# Designing a nanobody against a Bacillaceae general stress protein

The target is a general stress protein from Bacillaceae, possibly a single domain of it.

Target sequence: MSEKVMEIQLMDEWKELLTSHTPTLVLKHSTTCPISAEAYNQFIAYVNDQDNDEIKFALVKVIEQRPISNQIAEDLNLKHESPQCILVKDQQVIWSATHWAVTKEAITEQI

Starting nanobody, numbered sequentially along the chain: QVQLVESGGGSVQAGGSLRLSCVASGDTSNIVSIGWFRQAPGKEREGVAALMIRLGRTYYADSVKGRFTVSLDNAKNTVYLQMNSLKPEDTALYYCAASVEVRSTPLYSEYEYYWGQGTQVTVSA

Backbone model:
């Protein structure tokens, strides 16, 4: 995992990201799903190719952190999917993609 | 349940072409995506190309973009992978996989995944 990516393991970490004025790119990741493994590779490839300190990068393991994963869906009013990549700014979903649509190209087009 | 059967694998020289087929049968009405994974000896399985049926979009791994094309024949419930300009690095066991939506609520969707048995592709230098 890139050192630029914070793995969300505490509810307070999610709440801090949600209330931040800095946009956050969040990946909902399933460690047992091969589609999610490909989405993870795409996400990490994006993070490693850019020097933008104006975006936060975070990941949540949806099985291991089910309560946090559910809270993200509730807080954003966004149906849970896995893999799911979400760009959040000012507590709103700016963009999201799921499954095979989670690609470095798609993220690049949004940021 | 969904059954997937791959065919079309074989041996080819570098620069050559192969077309893989994946025939889907059974309860195919809720397939939301169908695509191809591959696994080379000593490597992890990786996604190659996929068709996102409900979105009408395709996915290609960077290593195959411009060389591989995925397509669907609805009448035959068959997904094809056209592989051109093959390289030794493309040597792998290729699997067809389908994502089937088994439940959808306003809060989440649940999926089951079905896999074929795999078809071997070997590309010699």
């Amino acid at each position: 995992m890139s050192e630029k990516v914070m793995e969300i393991q505490l509810m307070d970490e999610w709440k801090e990201l949600l209330t931040s004025h800095t946009p956050t790119l969040v990946l909902k990741h399933s460690t047992t799903c091969p589609i999610s493994a490909e989405a993870y590779n795409q996400f990490i490839a994006y993070v490693n190719d850019q020097d933008n300190d104006e975006i936060k990068f975070a990941l949540v393991k949806v099985i291991e952190q089910r309560p946090i994963s559910n809270q993200i869906a509730e807080d954003l009013n966004l149906k849970h999917e896995s893999p799911q990549c979400i760009l959040v700014k000012d507590q709103q979903v700016i963009w999201s993609a799921t499954h095979w649509a989670v690609t470095k190209e798609a993220i690049t087009e949004q940021i | 349940q969904v059954q997937l059967v791959e065919s079309g694998g074989g041996s080819v020289q570098a620069g050559g072409s192969l077309r893989l087929s994946c025939v889907a049968s059974g309860d195919t009405s809720n397939i939301v995506s169908i695509g191809w994974f591959r696994q080379a000896p000593g490597k992890e399985r990786e996604g190659v190309a996929a068709l996102m049926i409900r979105l009408g979009r395709t996915y290609y791994a960077d290593s195959v973009k411009g060389r591989f094309t995925v397509s669907l024949d609805n009448a035959k419930n068959t997904v094809y992978l056209q592989m051109n300009s093959l390289k030794p690095e493309d040597t792998a066991l290729y699997y067809c996989a389908a994502s089937v939506e088994v439940r959808s609520t306003p809060l989440y969707s649940e999926y089951e995944y079905y896999w074929g048995q795999g078809t071997q592709v070997t590309v010699s230098a």

Nothing here is measured: the structures and all effects on binding are a model's predictions.

## Around target Trp100 and Ile35

Trial 1. Would S33Y+Y113K be a step backward for this binder?

Result: Yes, predicted binding worsens greatly against the starting design, which is the reference until a variant improves on it. There, binder Ser33 hydrogen-bonds to target Trp100, and binder Tyr113 rests against target Cys33 and Ile35. The variant has no reliable pose. Crowding at 33 or a charge beside nonpolar residues could be responsible.

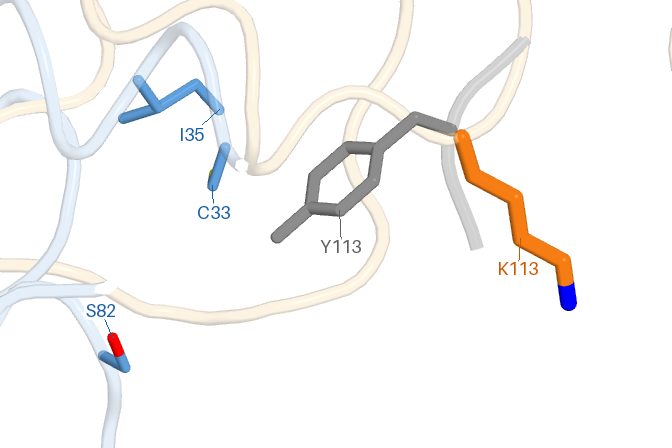
Y113K laid onto the reference pose near target Cys33 and Ile35, with the old side chain gray, the new one orange and target residues blue. Here and below, any dashes link polar atoms that lie close in one sampled model; the description keeps to bonds found in a majority of the models.

Trial 2. In what direction, if any, would S33T+L55I move binding?

Result: Sharply downward, the model predicts, and it cannot place the binder with confidence. Binder Leu55 has no steady contact to lose, so suspicion falls on threonine's extra methyl group beside target Trp100, though the pair leaves this unproven.

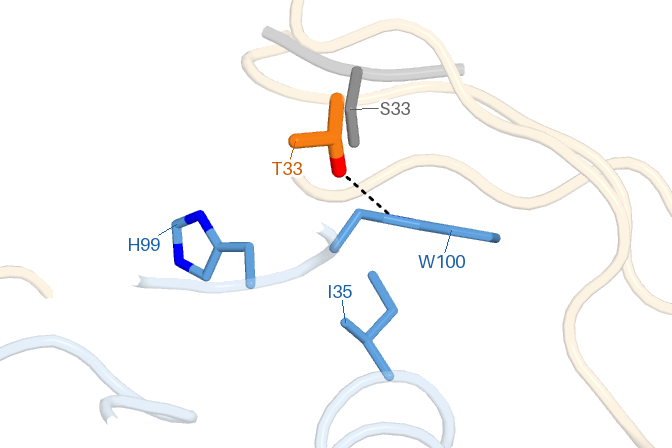
S33T beside target Ile35, His99 and Trp100.

Trial 3. Briefly, what does Y59L do to binding?

Result: It severely impairs predicted binding. Binder Tyr59, in CDR2, hydrogen-bonds to target Glu38 and lies against Glu38, Trp100 and Thr103. Leucine has neither the hydroxyl nor the flat ring, which probably explains why no dependable pose remains.

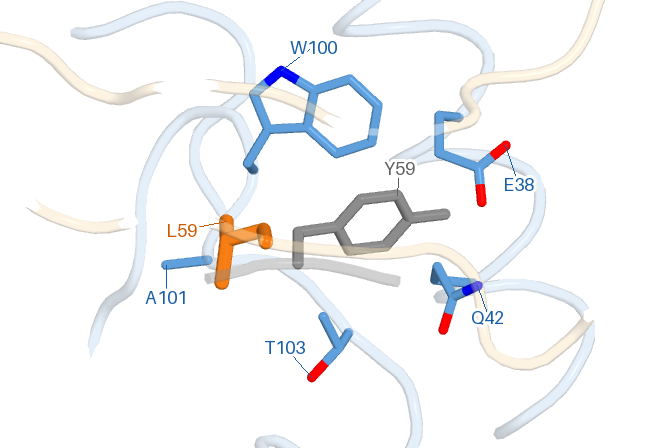
Y59L among target Glu38, Gln42, Trp100 and Thr103.

Trial 4. Which word fits the A50D+Y113F variant's binding: stronger or weaker?

Result: Much weaker, as modelled, with the binder's placement uncertain. In the reference, binder Ala50 sits against target Trp100, and binder Tyr113 against target Cys33 and Ile35. Phenylalanine preserves the ring, so pressing a charged aspartate against tryptophan seems the likelier problem.

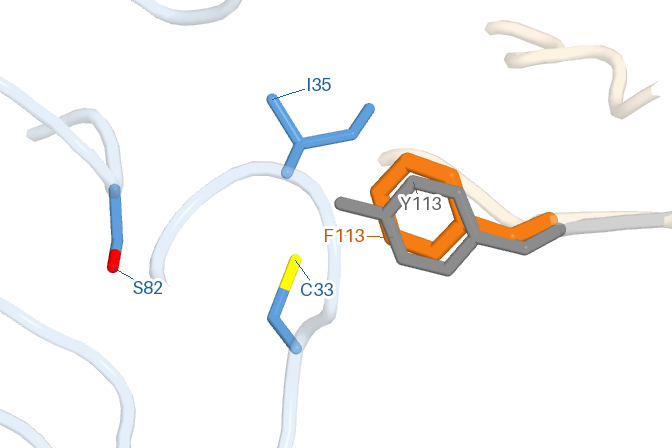
Y113F laid onto the reference pose near target Cys33, Ile35 and Ser82.

Trial 5. Is there any binding penalty from M52E+S99R?

Result: Yes, a penalty is predicted. Binder Met52 covers target Trp100 and Ala101, while binder Ser99 only grazes target Ile35. Both mutations bring charge near nonpolar surface, but without a trustworthy pose or separate variants, neither can be singled out.

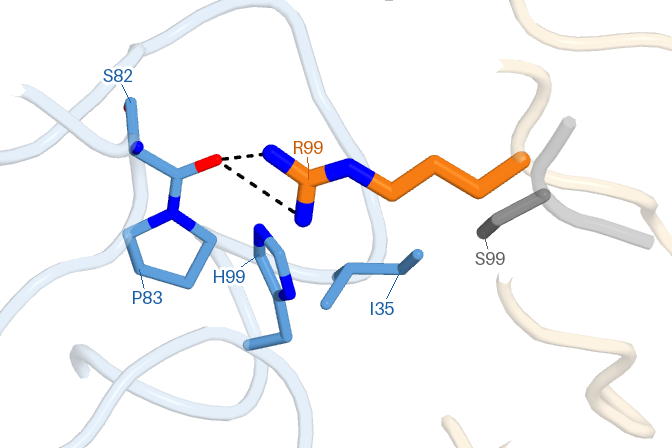
S99R near target Ile35, Ser82, Pro83 and His99.

## Around target Lys79 and His99

Trial 6. Would L55K+P106E set this binder back?

Result: No, it is a predicted step forward, and the variant becomes the reference. Binder Lys55 brushes target Thr98, where leucine had no steady partner. Binder Glu106, like the proline before it, only skims target Lys79. Attraction between those opposite charges may help, but such faint contacts do not explain the gain.

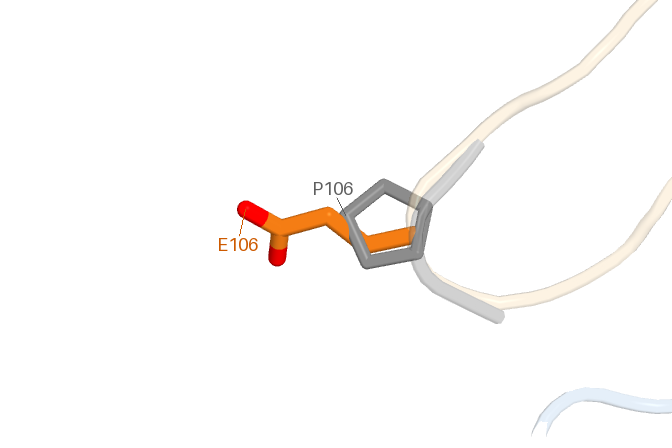
P106E, with no target residue close enough to be drawn.

Trial 7. Which way, if at all, would T105Q+S109V move binding?

Result: Downward, by prediction. In the reference, binder Thr105 makes a backbone hydrogen bond with target Lys79, and binder Ser109 hydrogen-bonds to target Lys79 and Glu81. Now Gln105 hardly reaches the lysine and Val109 simply leans on it. The lost polar bonds apparently outweigh new packing between binder Leu107 and target Glu74.

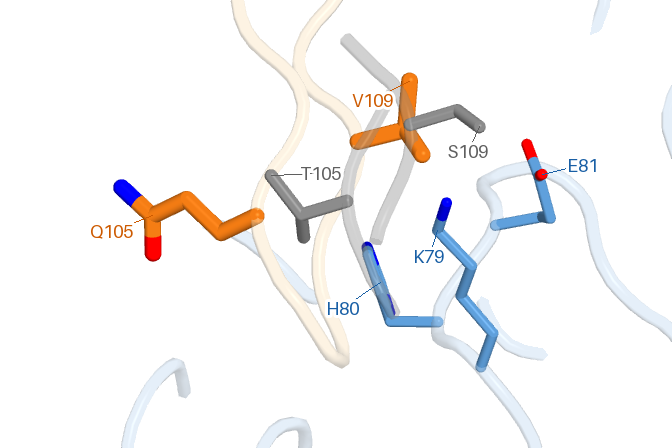
T105Q+S109V beside target Lys79, His80 and Glu81.

Trial 8. In short, how does S99E affect binding?

Result: It improves computed binding and joins the reference. Where serine scarcely met target Ile35, binder Glu99 in CDR3 packs against target Ile35 and His99 and hydrogen-bonds to the histidine. Its longer reach seems to more than repay the loss of binder Ser109's bond to target Glu81.

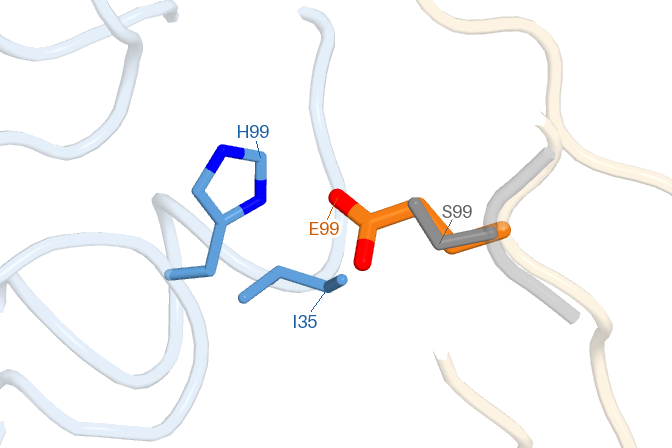
S99E beside target Ile35 and His99.

## The surfaces at target Gln42 and Glu81

Trial 9. Is the Y59Q variant's binding stronger or weaker?

Result: Far weaker in the prediction, with no convincing pose. In this reference, binder Tyr59 hydrogen-bonds to target Gln42 and contacts Trp100 and Thr103. Glutamine offers polarity and leucine offered hydrophobicity, yet neither suffices, suggesting that the site needs tyrosine's combination of ring and hydroxyl.

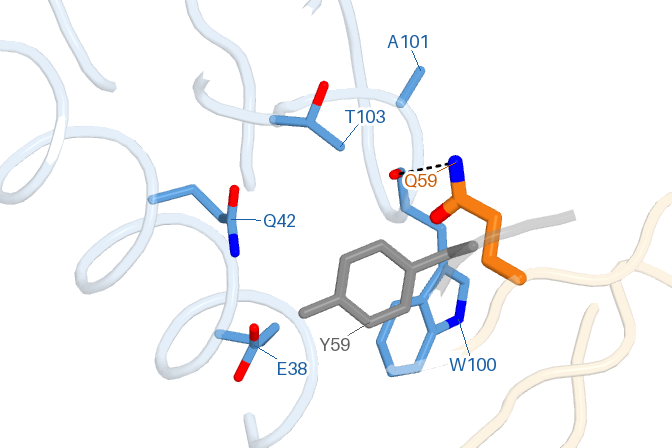
Y59Q among target Glu38, Gln42, Trp100 and Thr103.

Trial 10. Does S109Q+Y111H carry any binding penalty?

Result: Yes, a large predicted one. Binder Tyr111 hydrogen-bonds to target Glu81 and lies against His99, whereas the shorter histidine keeps only a glancing contact with His99. Binder Gln109 trades serine's bond to target Lys79 for packing on Glu81 and a bond to His99. Binder Glu99 also stops packing against target His99, so the whole cluster seems disturbed.

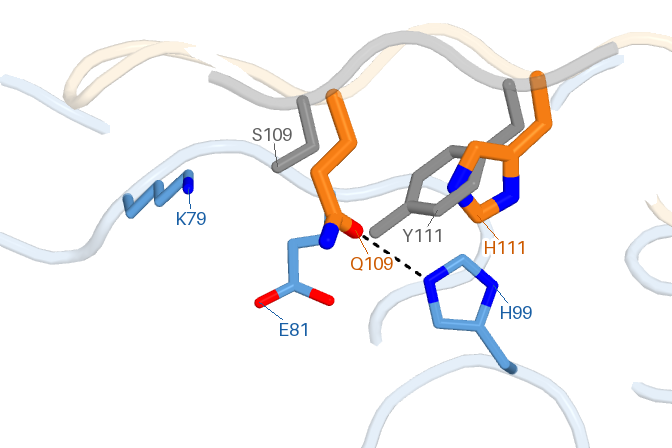
S109Q+Y111H beside target Lys79, Glu81 and His99.

Trial 11. Would S33T+Y111T be a step backward?

Result: Yes, modelled binding worsens greatly, and no clear pose emerges. The reference has hydrogen bonds from binder Ser33 to target Trp100 and from binder Tyr111 to target Glu81. Threonine is probably too short to replace that tyrosine, but S33T also appears in an earlier losing pair and may share the blame.

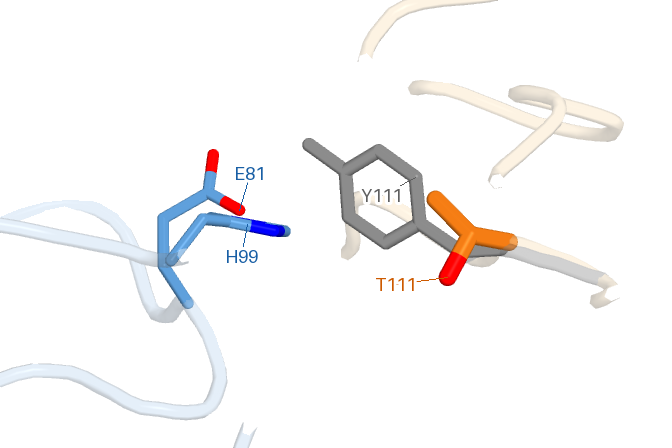
Y111T laid onto the reference pose near target Glu81 and His99.

Trial 12. In what direction, if any, would L107T+Y111K shift binding?

Result: Steeply downward in the model, leaving the pose unresolved. Binder Leu107 bonds to target His80 backbone to backbone, which threonine could also do. Removing the tyrosine at 111 is the likelier cause, even though lysine might seem a natural partner for target Glu81.

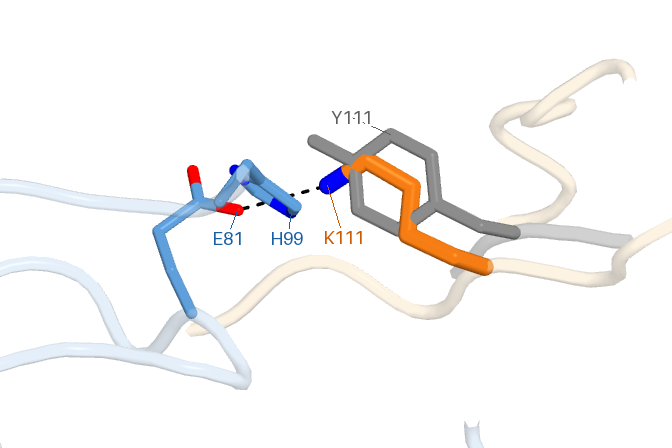
Y111K beside target Glu81 and His99.

## CDR3 across target Ile35, His99 and His80

Trial 13. Briefly, what does E99P mean for binding?

Result: It impairs predicted binding. Binder Pro99 still meets target Ile35 but gives up glutamate's packing and hydrogen bond with target His99. This suggests that reaching the histidine matters, although proline may also constrain the loop.

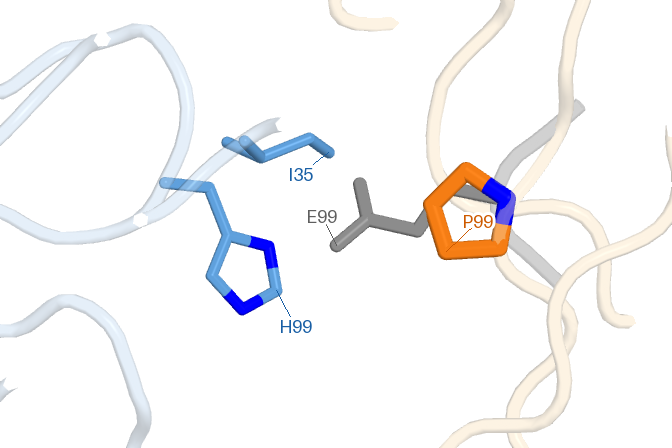
E99P beside target Ile35 and His99.

Trial 14. Stronger or weaker: which describes binding with E99L+Y111R?

Result: Much weaker, as computed, and in a different pose. Binder Leu99 lies on target Gln92 instead of Ile35 and His99. Binder Arg111 leaves tyrosine's partners, target Glu81 and His99, to pack against Val93 and Ile94 and hydrogen-bond with their backbone. These new contacts appear to be poor compensation for the original fit.

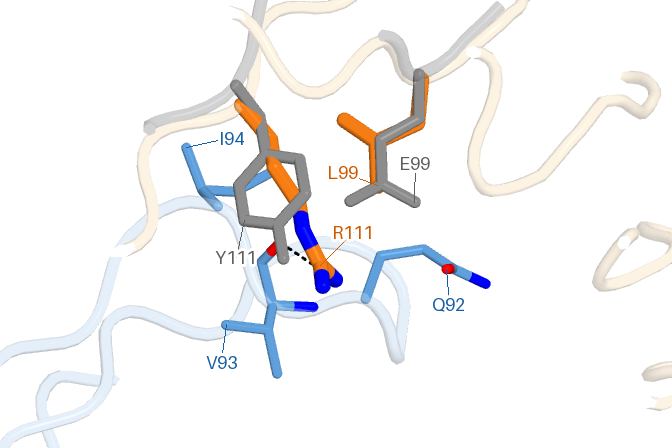
E99L+Y111R near target Gln92, Val93 and Ile94, with the old binder laid onto the new pose.

Trial 15. Any binding penalty from V102I+Y113F?

Result: None; the model predicts a bonus, and both mutations enter the reference. Binder Phe113 covers target Cys33, Pro34 and Ile35 just as tyrosine did, while binder position 102 has no steady contact before or after. This nonpolar patch may prefer a ring without a hydroxyl, but the unchanged contacts cannot show which mutation helps.

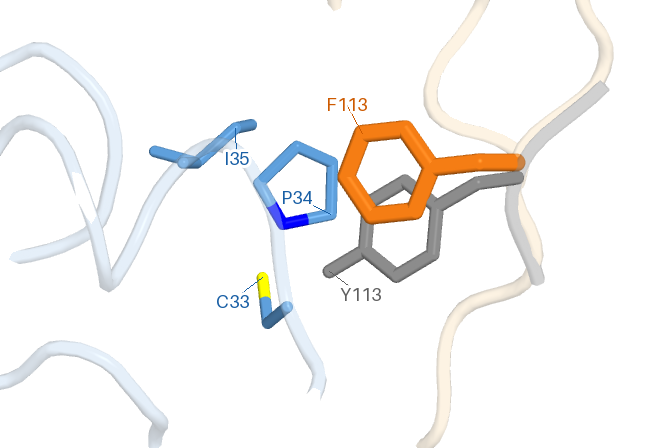
Y113F beside target Cys33, Pro34 and Ile35.

Trial 16. Would L107T+Y108H be a backward step for the nanobody?

Result: No, predicted binding more or less stands still, and the reference is unchanged. Binder Thr107 retains the backbone bond with target His80, and binder His108 rests on that residue as tyrosine did. This tolerance supports the inference that Y111K drives the loss in trial 12.

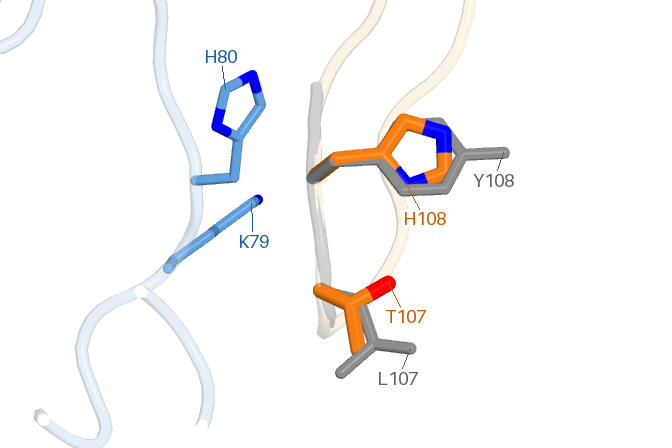
L107T+Y108H beside target Lys79 and His80.

## Contacts with target Glu38 and His99

Trial 17. Which way, if any, would Y59N+Y111P move binding?

Result: Far downward, by prediction, with no credible pose. Binder Tyr59 here hydrogen-bonds to target Glu38 and Gln42, and binder Tyr111 to target Glu81. Asparagine and proline likely lack the reach for those bonds, and neither offers an aromatic face to target Trp100 or His99.

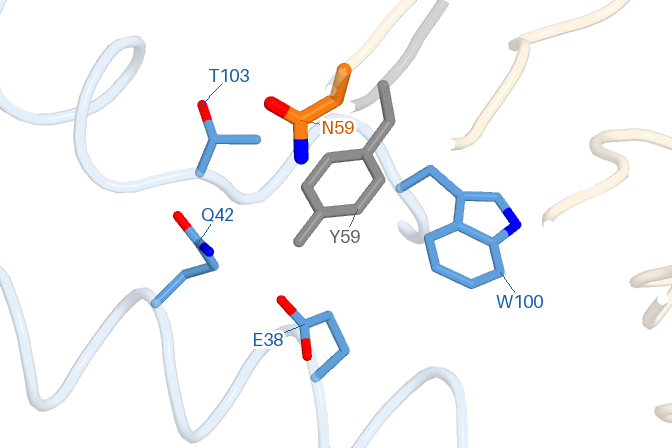
Y59N among target Glu38, Gln42, Trp100 and Thr103.

Trial 18. What does E99S do to binding?

Result: It greatly impairs expected binding. Restoring serine removes the contacts with target His99 and leaves only a light touch on Ile35. Binder Tyr59 also loses its packing on target Glu38 and its bond to Gln42, suggesting that glutamate helps seat the wider interface.

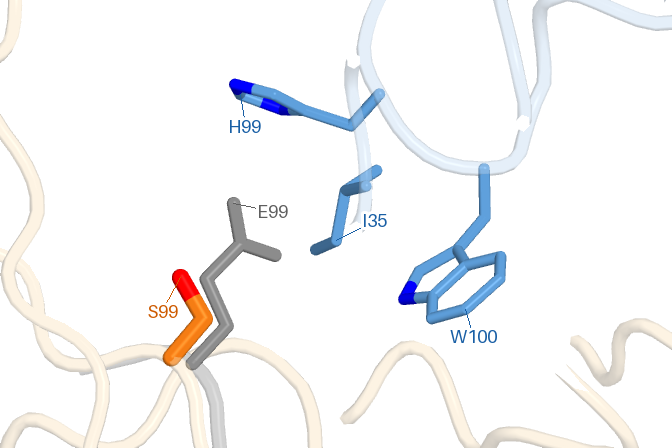
E99S near target Ile35, His99 and Trp100.

## The interface as a whole

The best design carries L55K+S99E+V102I+P106E+Y113F. It is predicted to bind far better than the start, with moderate confidence in the modelled interface.

Final sequence: QVQLVESGGGSVQAGGSLRLSCVASGDTSNIVSIGWFRQAPGKEREGVAALMIRKGRTYYADSVKGRFTVSLDNAKNTVYLQMNSLKPEDTALYYCAAEVEIRSTELYSEYEFYWGQGTQVTVSA

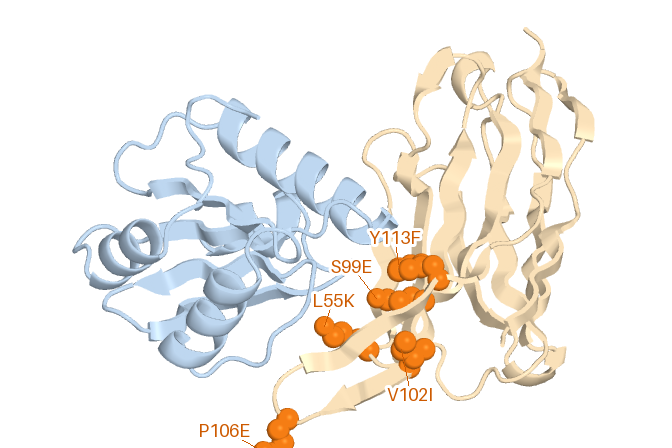
The final complex, with the target pale blue, the binder pale orange and side chains that differ from the start as orange spheres.

The predictions favor tyrosine at binder positions 59 and 111. The first packs on target Trp100 and Thr103 while bonding to Glu38 and Gln42, and the second packs on target His99 while bonding to Glu81. They also favor glutamate at binder 99, reaching target Ile35 and His99. Single mutations support the choices at 59 and 99, whereas the evidence at 111 comes only from pairs.

Around target Trp100, the favored binder keeps a small Ser33 and nonpolar Phe37, Ala50 and Met52. Binder Phe113 and Trp115 give aromatic cover near target Pro34. Binder Ser104, Ser109 and a backbone bond at Thr105 hold target Lys79, and binder Lys65 forms a salt bridge with target Glu105. Binder positions 107 and 108 tolerate some change, while Lys55, Ile102 and Glu106 are retained without individual evidence of benefit.

The predictions argue against replacing Tyr59, Tyr111 or Glu99 in the binder. More tentatively, they discourage adding bulk at 33, placing acids at 50 or 52 or lysine at 113, and giving up the hydrogen bonds to target Lys79.